User: The target is a QLRG family DNA packaging protein from Negativicutes, or possibly one domain of it, and the binder is a nanobody.

Target sequence: MILEELKNYLRTDSNEDDPLIERLAEIADSYIRNSVSNYDEKMKNSDFVKLSDMAKLAIVAELYENRNDTKQQDYSFTIRSIIEQLKWSY

Starting nanobody: QVQLVETGGGLVQPGGSLRLSCTASGFTSLFYYLNWVRQAPGKGLEWLSLINTFGSYISYADSVKGRFTISRDNAKNTLYLQMNSLQPDDTAVYFCARSYSPNAGDNLGYLDHWGQGTQVTVSS

The two are predicted to dock like this:
């Protein structure tokens, strides 16, 4: 159900990558949580939750798309822009 | 619209086992934790365990490690707590609750939605 929704976002219907996708989701969650001060308090705001989810999904998608590339260094401008909004607009 | 409903409580003898269930609905985020919390008669709330959305991160309070097992079935949108080797001091109302933080064991204020609870009584 929840994994199925994430797989639809990633446009995959195979079960082969399920453990990887779950690990990437945890990485994305941890990355956003550690990038934003007062994260736990901000998560009480539903708009913050929605924007945080968008950032996490974008991170999972980028990591999954580039899963065979060991040279991945930076997230896209769009992801970084959302993170700055999470940091300062809330 | 977020709903958490616990079932499976009841009366068991010391040394017995019980499995609690919690059905979750109305969630709009993919990134959250489900928690078990209990309240013994005349006592405060005690956090017991959590699991993330995918089952890849699990944590337990020291008081229940080795006896209790948290799990979930995302196809049924259901959280479980398997309780083994139950003793009279495990008697409590058991709640499932949601957090967006893995640190609800340090601060129960991170629990933003609660079920109604299910009674577990361990007695001869």
């Amino acid at each position: 159900m929840i994994l199925e929704e994430l797989k639809n976002y990633l446009r995959t219907d195979s079960n082969e990558d399920d453990p990887l996708i779950e690990r990437l989701a945890e990485i994305a969650d941890s990355y956003i949580r550690n990038s934003v001060s007062n994260y736990d308090e901000k998560m009480k705001n539903s708009d913050f939750v929605k924007l945080s989810d968008m950032a996490k999904l974008a991170i999972v998608a980028e990591l999954y798309e580039n899963r065979n590339d060991t040279k991945q260094q930076d997230y896209s401008f769009t992801i970084r822009s959302i993170i700055e909004q999470l940091k300062w607009s809330y | 619209q977020v709903q958490l409903v616990e079932t499976g409580g009841g009366l068991v003898q010391p040394g017995g086992s019980l499995r609690l269930s919690c059905t979750a609905s109305g969630f709009t985020s993919l990134f959250y934790y489900l928690n078990w919390v209990r309240q013994a008669p005349g006592k405060g709330l005690e956090w017991l365990s959590l699991i993330n959305t995918f089952g890849s991160y699990i944590s337990y309070a020291d008081s229940v490690k080795g006896r209790f097992t948290i799990s979930r079935d995302n196809a049924k949108n259901t959280l479980y707590l398997q309780m083994n080797s139950l003793q009279p001091d495990d008697t409590a109302v058991y709640f499932c609750a949601r957090s967006y933080s893995p640190n609800a064991g340090d601060n129960l204020g991170y629990l933003d939605h609660w079920g109604q609870g299910t009674q577990v009584t361990v007695s001869s």

What is the site like?

Advisor: It is mostly helical. Target I2, L6, A25 and L57 offer hydrophobic surface, as do M43 and V49, while E22, E26, D29, D40 and D53 are acidic. All structures and outcomes here are computed predictions, with no binding measured. Numbering runs sequentially along each chain and follows no antibody scheme. Each step edits the parent, meaning the best nanobody so far.

User: Binder F54 in CDR2 rests against target I2, E22 and A25, and binder Y100 in CDR3 against target M43 and V49. Does the F54G, Y100A variant gain or lose affinity?

Advisor: It loses predicted affinity. No reliable pose emerges. Removing two aromatic rings probably costs hydrophobic contact, though their shares cannot be separated.

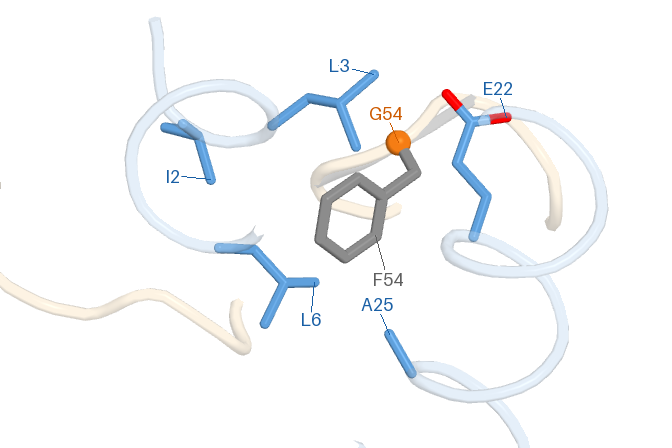
F54G overlaid on the parent's pose, with the old side chain gray, the new one orange, and target I2, L3, L6, E22 and A25 blue. In every panel, a dashed line is a polar contact in that particular model; the description keeps to bonds found in a majority of the models.

User: Binder Y32 in CDR1 touches target I2. Is Y32W a stronger binder than the parent, or a weaker one?

Advisor: A weaker one, as modelled. Its placement is uncertain, but the larger indole may fit poorly beside target I2.

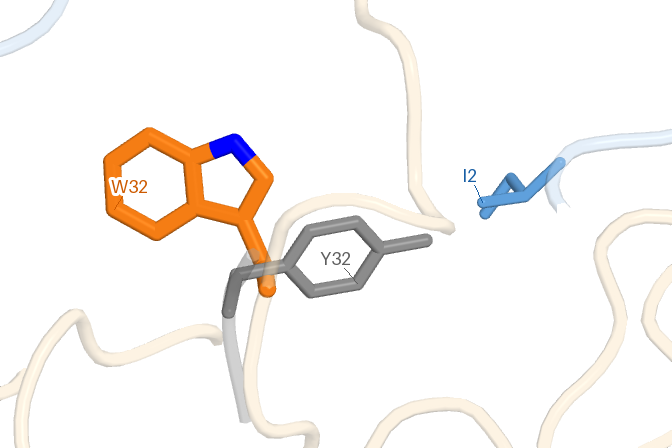
Y32W overlaid on the parent's pose beside target I2.

User: Binder S29 in CDR1 hydrogen-bonds to target D53, and binder P102 in CDR3 leans on target R33. How would you describe the impact of S29T with P102W?

Advisor: Strongly negative, the prediction says, with no dependable pose. Both edits add bulk at existing contacts, and either could crowd the interface.

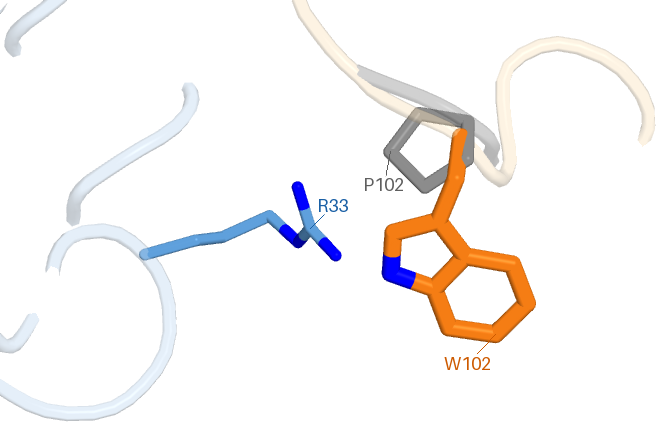
P102W overlaid on the parent's pose beside target R33.

User: Would S29Y alone, replacing that serine bonded to target D53, leave the nanobody binding any differently?

Advisor: Yes, it is predicted to bind far more weakly. The geometry is unresolved, but tyrosine probably carries its hydroxyl too far out to replace serine's bond.

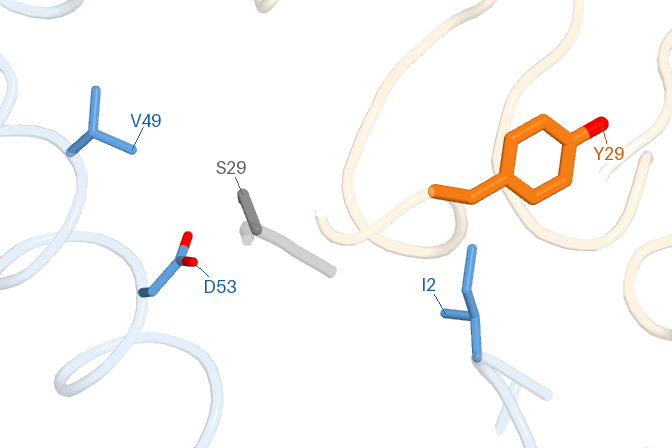
S29Y overlaid on the parent's pose near target I2, V49 and D53.

User: Binder S56 in CDR2 hydrogen-bonds to target E26. What happens with S56D?

Advisor: Predicted binding drops sharply, and no clear pose remains. The likely cause is that a hydrogen-bond donor becomes a negative charge facing target E26.

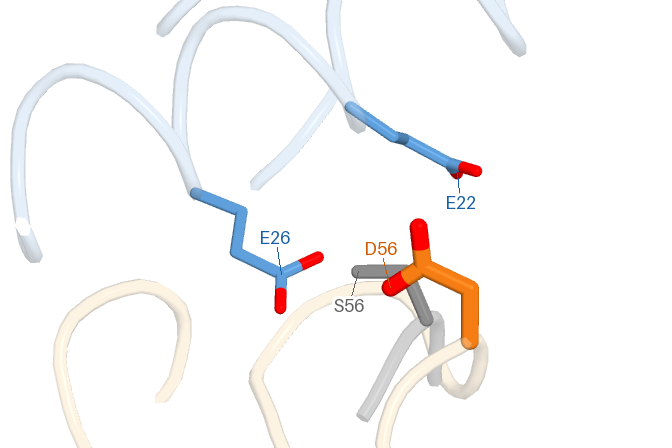
S56D overlaid on the parent's pose near target E22 and E26.

User: Binder Y57 in CDR2 has no consistent target contact. What is the expected outcome of Y57T?

Advisor: Binding is expected to improve, and this variant becomes the parent. Binder T57 hydrogen-bonds to target E26, and binder N52 gains a bond to it too. The shorter side chain seems to put a hydroxyl where the carboxylate can use it.

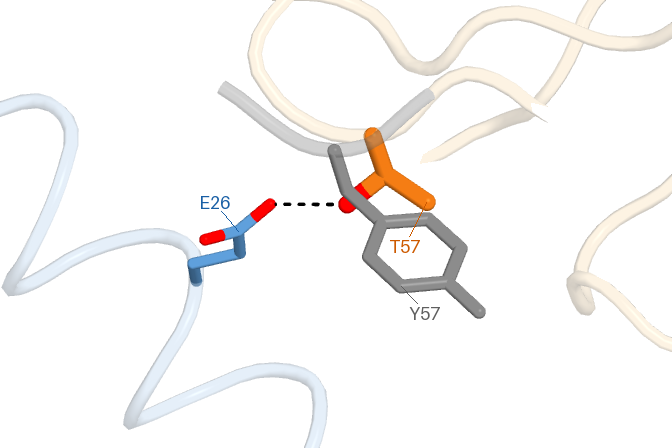
Y57T beside target E26.

User: Binder Y100 lies against target M43 and V49, while binder S101 touches and hydrogen-bonds to target D40. Does Y100M with S101Y gain or lose affinity?

Advisor: It loses a great deal of predicted affinity and cannot be placed reliably. Lost aromatic packing, crowding at target D40, or both could be responsible.

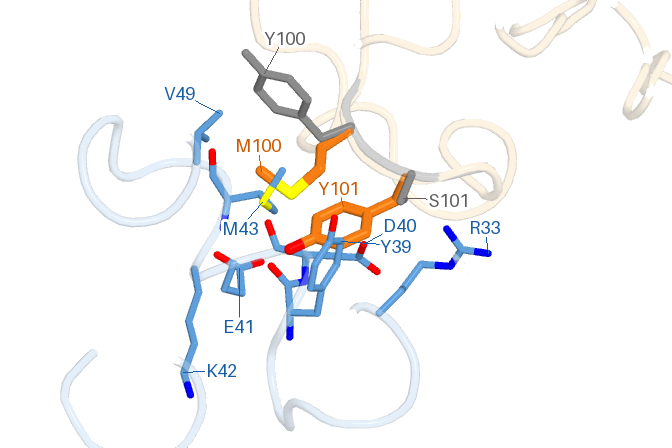
Y100M and S101Y overlaid on the parent's pose near target R33, D40, M43 and V49.

User: Binder Y33 in CDR1 hydrogen-bonds to target D29. Is Y33L stronger or weaker than the parent?

Advisor: Far weaker, by prediction. There is no trustworthy pose, but leucine's side chain cannot donate that bond, which plausibly explains the loss.

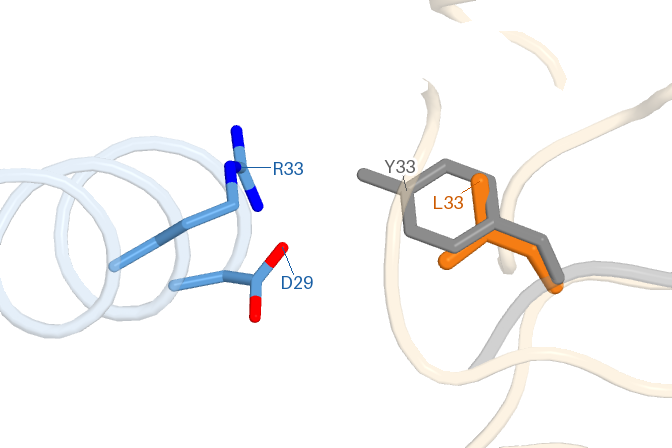
Y33L overlaid on the parent's pose near target D29 and R33.

User: What is the impact of S101G, at the binder serine bonded to target D40?

Advisor: Strongly negative in the prediction, with the pose unsettled. Glycine removes the hydroxyl and may loosen CDR3. Since it adds no bulk, the serine itself appears to matter.

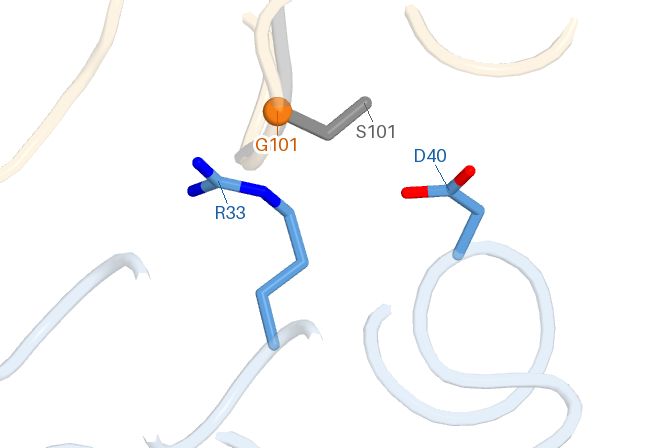
S101G overlaid on the parent's pose near target R33 and D40.

User: Binder F31 in CDR1 nestles among target A25, D29, K56 and L57. Would F31K bind any differently?

Advisor: Yes, far more weakly as modelled, and without a convincing pose. Lysine probably cannot replace the ring's broad nonpolar face, and it may bring positive charge close to target K56.

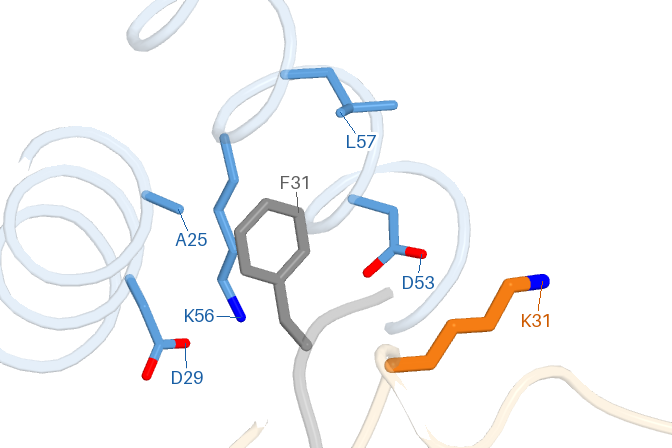
F31K overlaid on the parent's pose among target A25, D29, D53, K56 and L57.

User: In CDR3, binder P102 contacts target R33 and binder Y110 contacts target D40. What happens with P102S and Y110R?

Advisor: Predicted binding decreases. Binder R110 forms a salt bridge with target D40, but binder S102 makes no lasting contact, and the bonds from binder Y33 to target D29 and binder S101 to target D40 disappear. Losing proline may relax the loop, or arginine may compete with S101 for its partner.

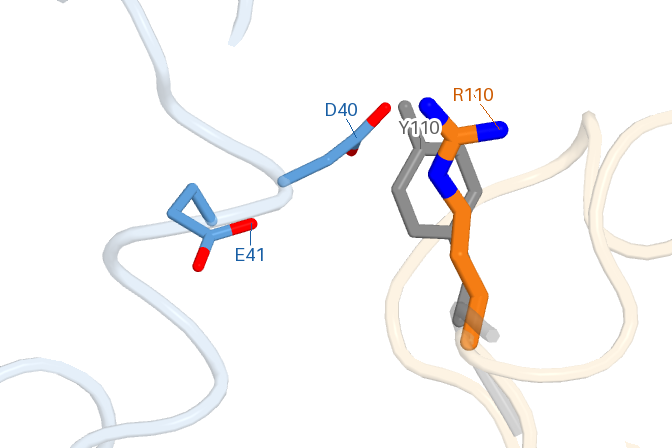
Y110R near target D40 and E41.

User: Binder F54 now sits against target I2, L6, E22 and A25. What is the expected outcome of F54R?

Advisor: Binding is expected to be impaired. Binder R54 forms a salt bridge with target E26, bonds to the backbone of target E22, and lies along E22 and R23. It leaves target I2, L6 and A25, so the polar gains apparently fail to repay the lost hydrophobic packing.

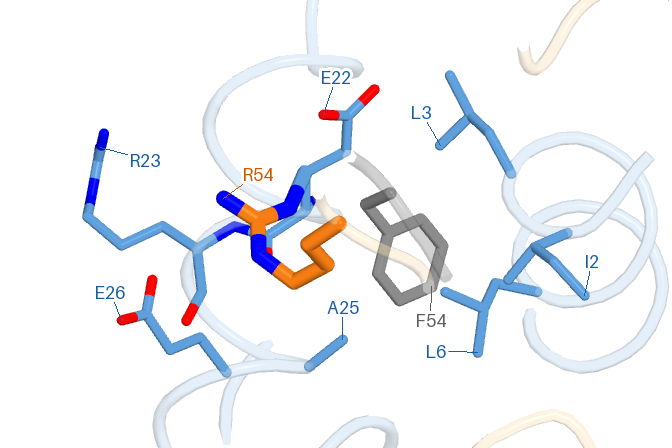
F54R among target I2, L6, E22, R23, A25 and E26.

User: Binder Y100 meets target M43 and V49, and binder Y110 meets target D40. Does Y100I with Y110H gain or lose affinity?

Advisor: It loses heavily in predicted affinity, leaving no clear pose. Replacing Y100 again accompanies a loss, which suggests its ring matters, although Y110H may contribute.

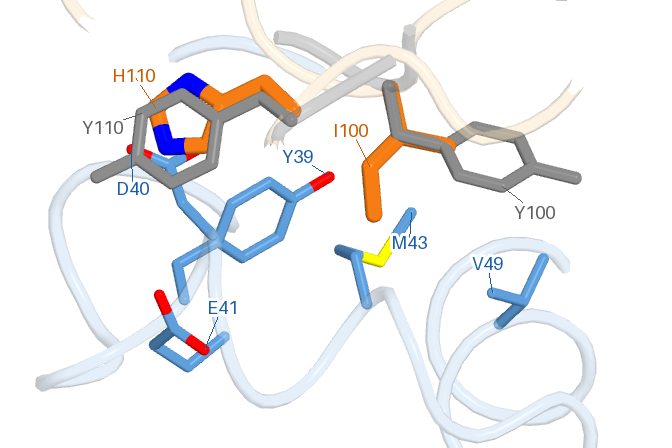
Y100I and Y110H overlaid on the parent's pose near target Y39, D40, M43 and V49.

User: Binder D106 in CDR3 has no stable target contact, while binder Y110 touches target D40. Is D106R with Y110A stronger or weaker?

Advisor: Stronger, as predicted, and both edits join Y57T in the parent. Binder R106 still has no regular partner, and binder A110 only grazes target D40. In CDR1, L30 gains a backbone hydrogen bond to target D53 and contact with target L57, and binder F31 also reaches D53. A more positive binder may suit this acidic site, but the local contacts do not explain the gain, and neither edit is isolated.

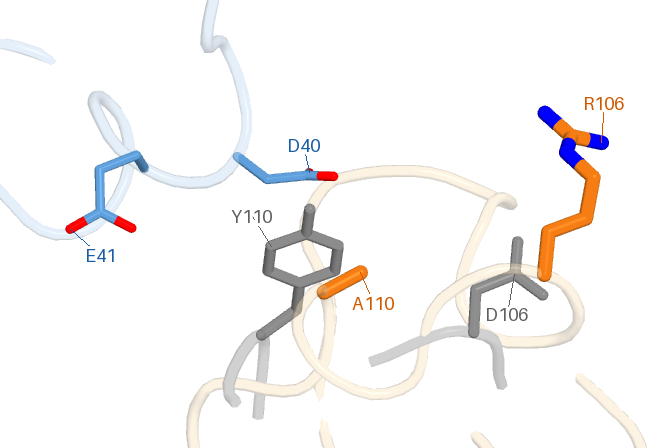
Y110A and D106R with target D40 and E41.

User: Binder F31 now contacts target A25, D29, D53, K56 and L57, and binder T53 in CDR2 touches target I2. What is the impact of F31Y with T53V?

Advisor: Strongly negative for predicted binding, with no reliable placement. Tyrosine may bury a hydroxyl in a snug space, though the hydroxyl lost at binder position 53 could also matter.

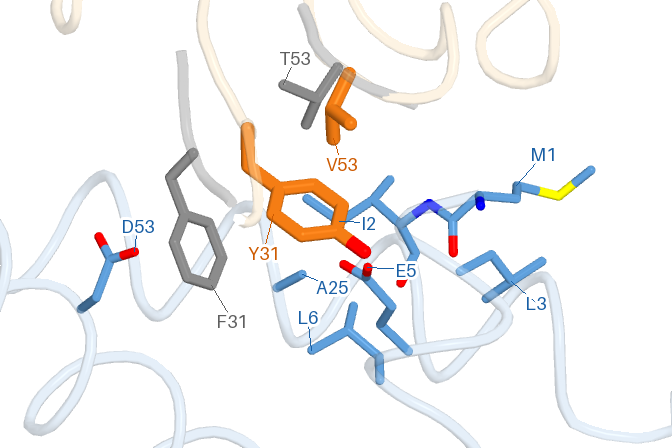
F31Y and T53V overlaid on the parent's pose near target I2, L6, A25 and D53.

User: Binder Y33 bonds to target D29, and binder P102 rests on target R33. Would Y33N with P102I bind any differently?

Advisor: Yes, far more weakly by prediction. Binder N33 only brushes target R33, and binder I102 scarcely reaches target R33 and D40. Binder S56 gains contact with target E26, and at target D40 binder S101 gains packing and N103 a hydrogen bond, but binder L30 loses its backbone bond to target D53. Asparagine is probably too short to replace tyrosine, and losing proline may add to the cost.

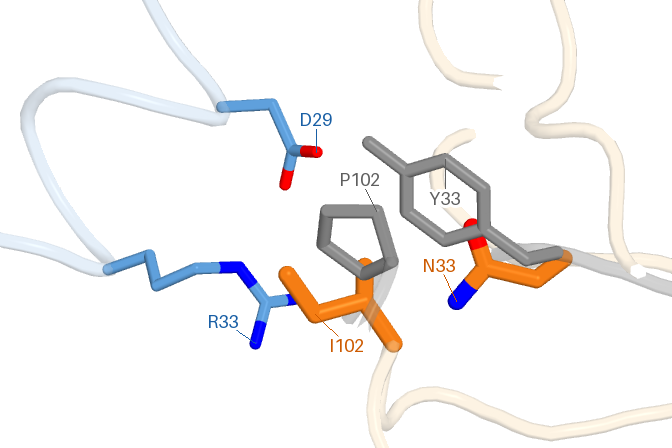
P102I and Y33N near target D29 and R33.

User: Binder N52 in CDR2 bonds to target E26, and binder Y100 covers target M43 and V49. What happens with N52S and Y100M?

Advisor: Computed binding falls steeply. Binder S52 keeps the bond, while binder M100 retains target M43 but loses V49. At target E26, binder F54 gains a backbone bond and S56 gains packing, but T57 loses its bond. Binder N103 gains a bond to target D40, and binder F31 slips off target D53. Reduced packing at position 100 is a plausible cause, as is the CDR2 rearrangement.

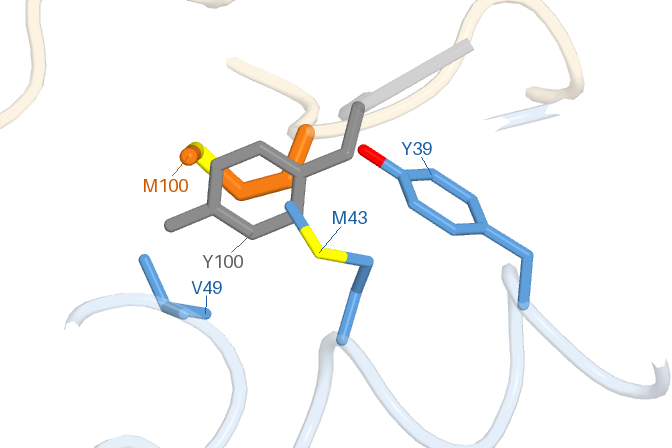
Y100M near target Y39, M43 and V49.

User: Binder T53 touches target I2, and binder S56 bonds to target E26. What is the expected outcome of T53S with S56T?

Advisor: Binding is expected to improve, and both edits enter the parent. Binder T56 keeps the bond and adds contact with target E22. Binder S53 only skims target I2, and binder L30 loses target L57. Threonine's methyl may add packing while preserving the donor, but the gain belongs to the pair.

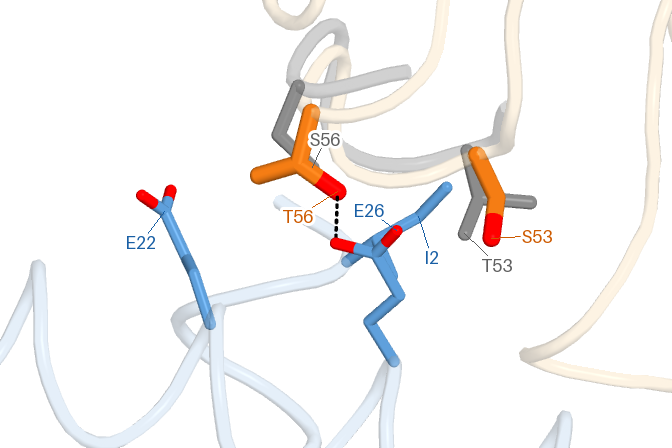
S56T and T53S near target I2, E22 and E26.

User: Binder Y32 still rests against target I2. Does Y32L gain or lose affinity?

Advisor: It loses predicted affinity. Binder L32 keeps no consistent target contact. As tryptophan also fares worse, tyrosine's size and shape seem to suit this spot.

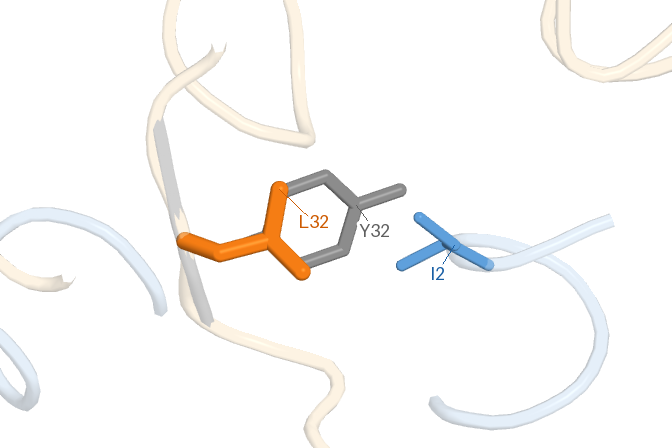
Y32L beside target I2.

User: Which design ranks best overall?

Advisor: The one carrying T53S, S56T, Y57T, D106R and Y110A. It is predicted to bind far better than the start, and its interface is modelled with confidence.

Its sequence: QVQLVETGGGLVQPGGSLRLSCTASGFTSLFYYLNWVRQAPGKGLEWLSLINSFGTTISYADSVKGRFTISRDNAKNTLYLQMNSLQPDDTAVYFCARSYSPNAGRNLGALDHWGQGTQVTVSS

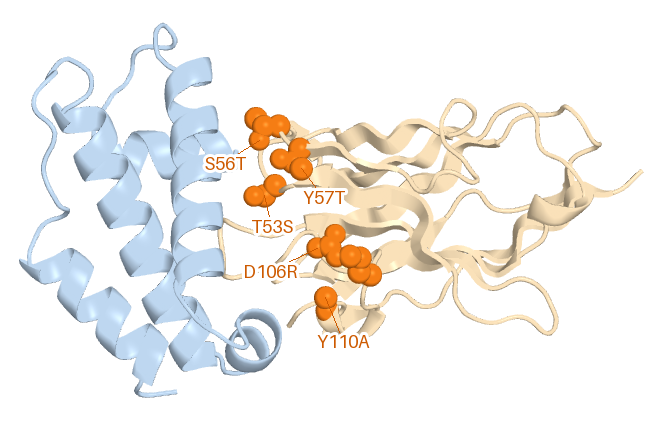
The whole final complex, with the target pale blue, the binder pale orange, and side chains that differ from the start as orange spheres.

User: What does this target want from a binder?

Advisor: The predictions favor aromatic rings on its hydrophobic patches: binder F31 against target A25 and L57, binder F54 against target I2, L6 and A25, and binder Y32 against target I2. Binder Y100 on target M43 and V49 and binder P102 on target R33 also look worth keeping, though they change only in paired edits.

For the target's acids, they favor hydroxyls with suitable reach: binder S29 for target D53, binder T56 and T57 for target E26, binder S101 for target D40, and the longer binder Y33 for target D29 and R33. Binder R106 and A110 are favored as a pair.

They argue against a negative charge facing target E26, bulk at binder position 29, removing the hydroxyl side chains at binder positions 33 and 101, and trading binder F31 or F54 for a charged residue, even where a salt bridge forms.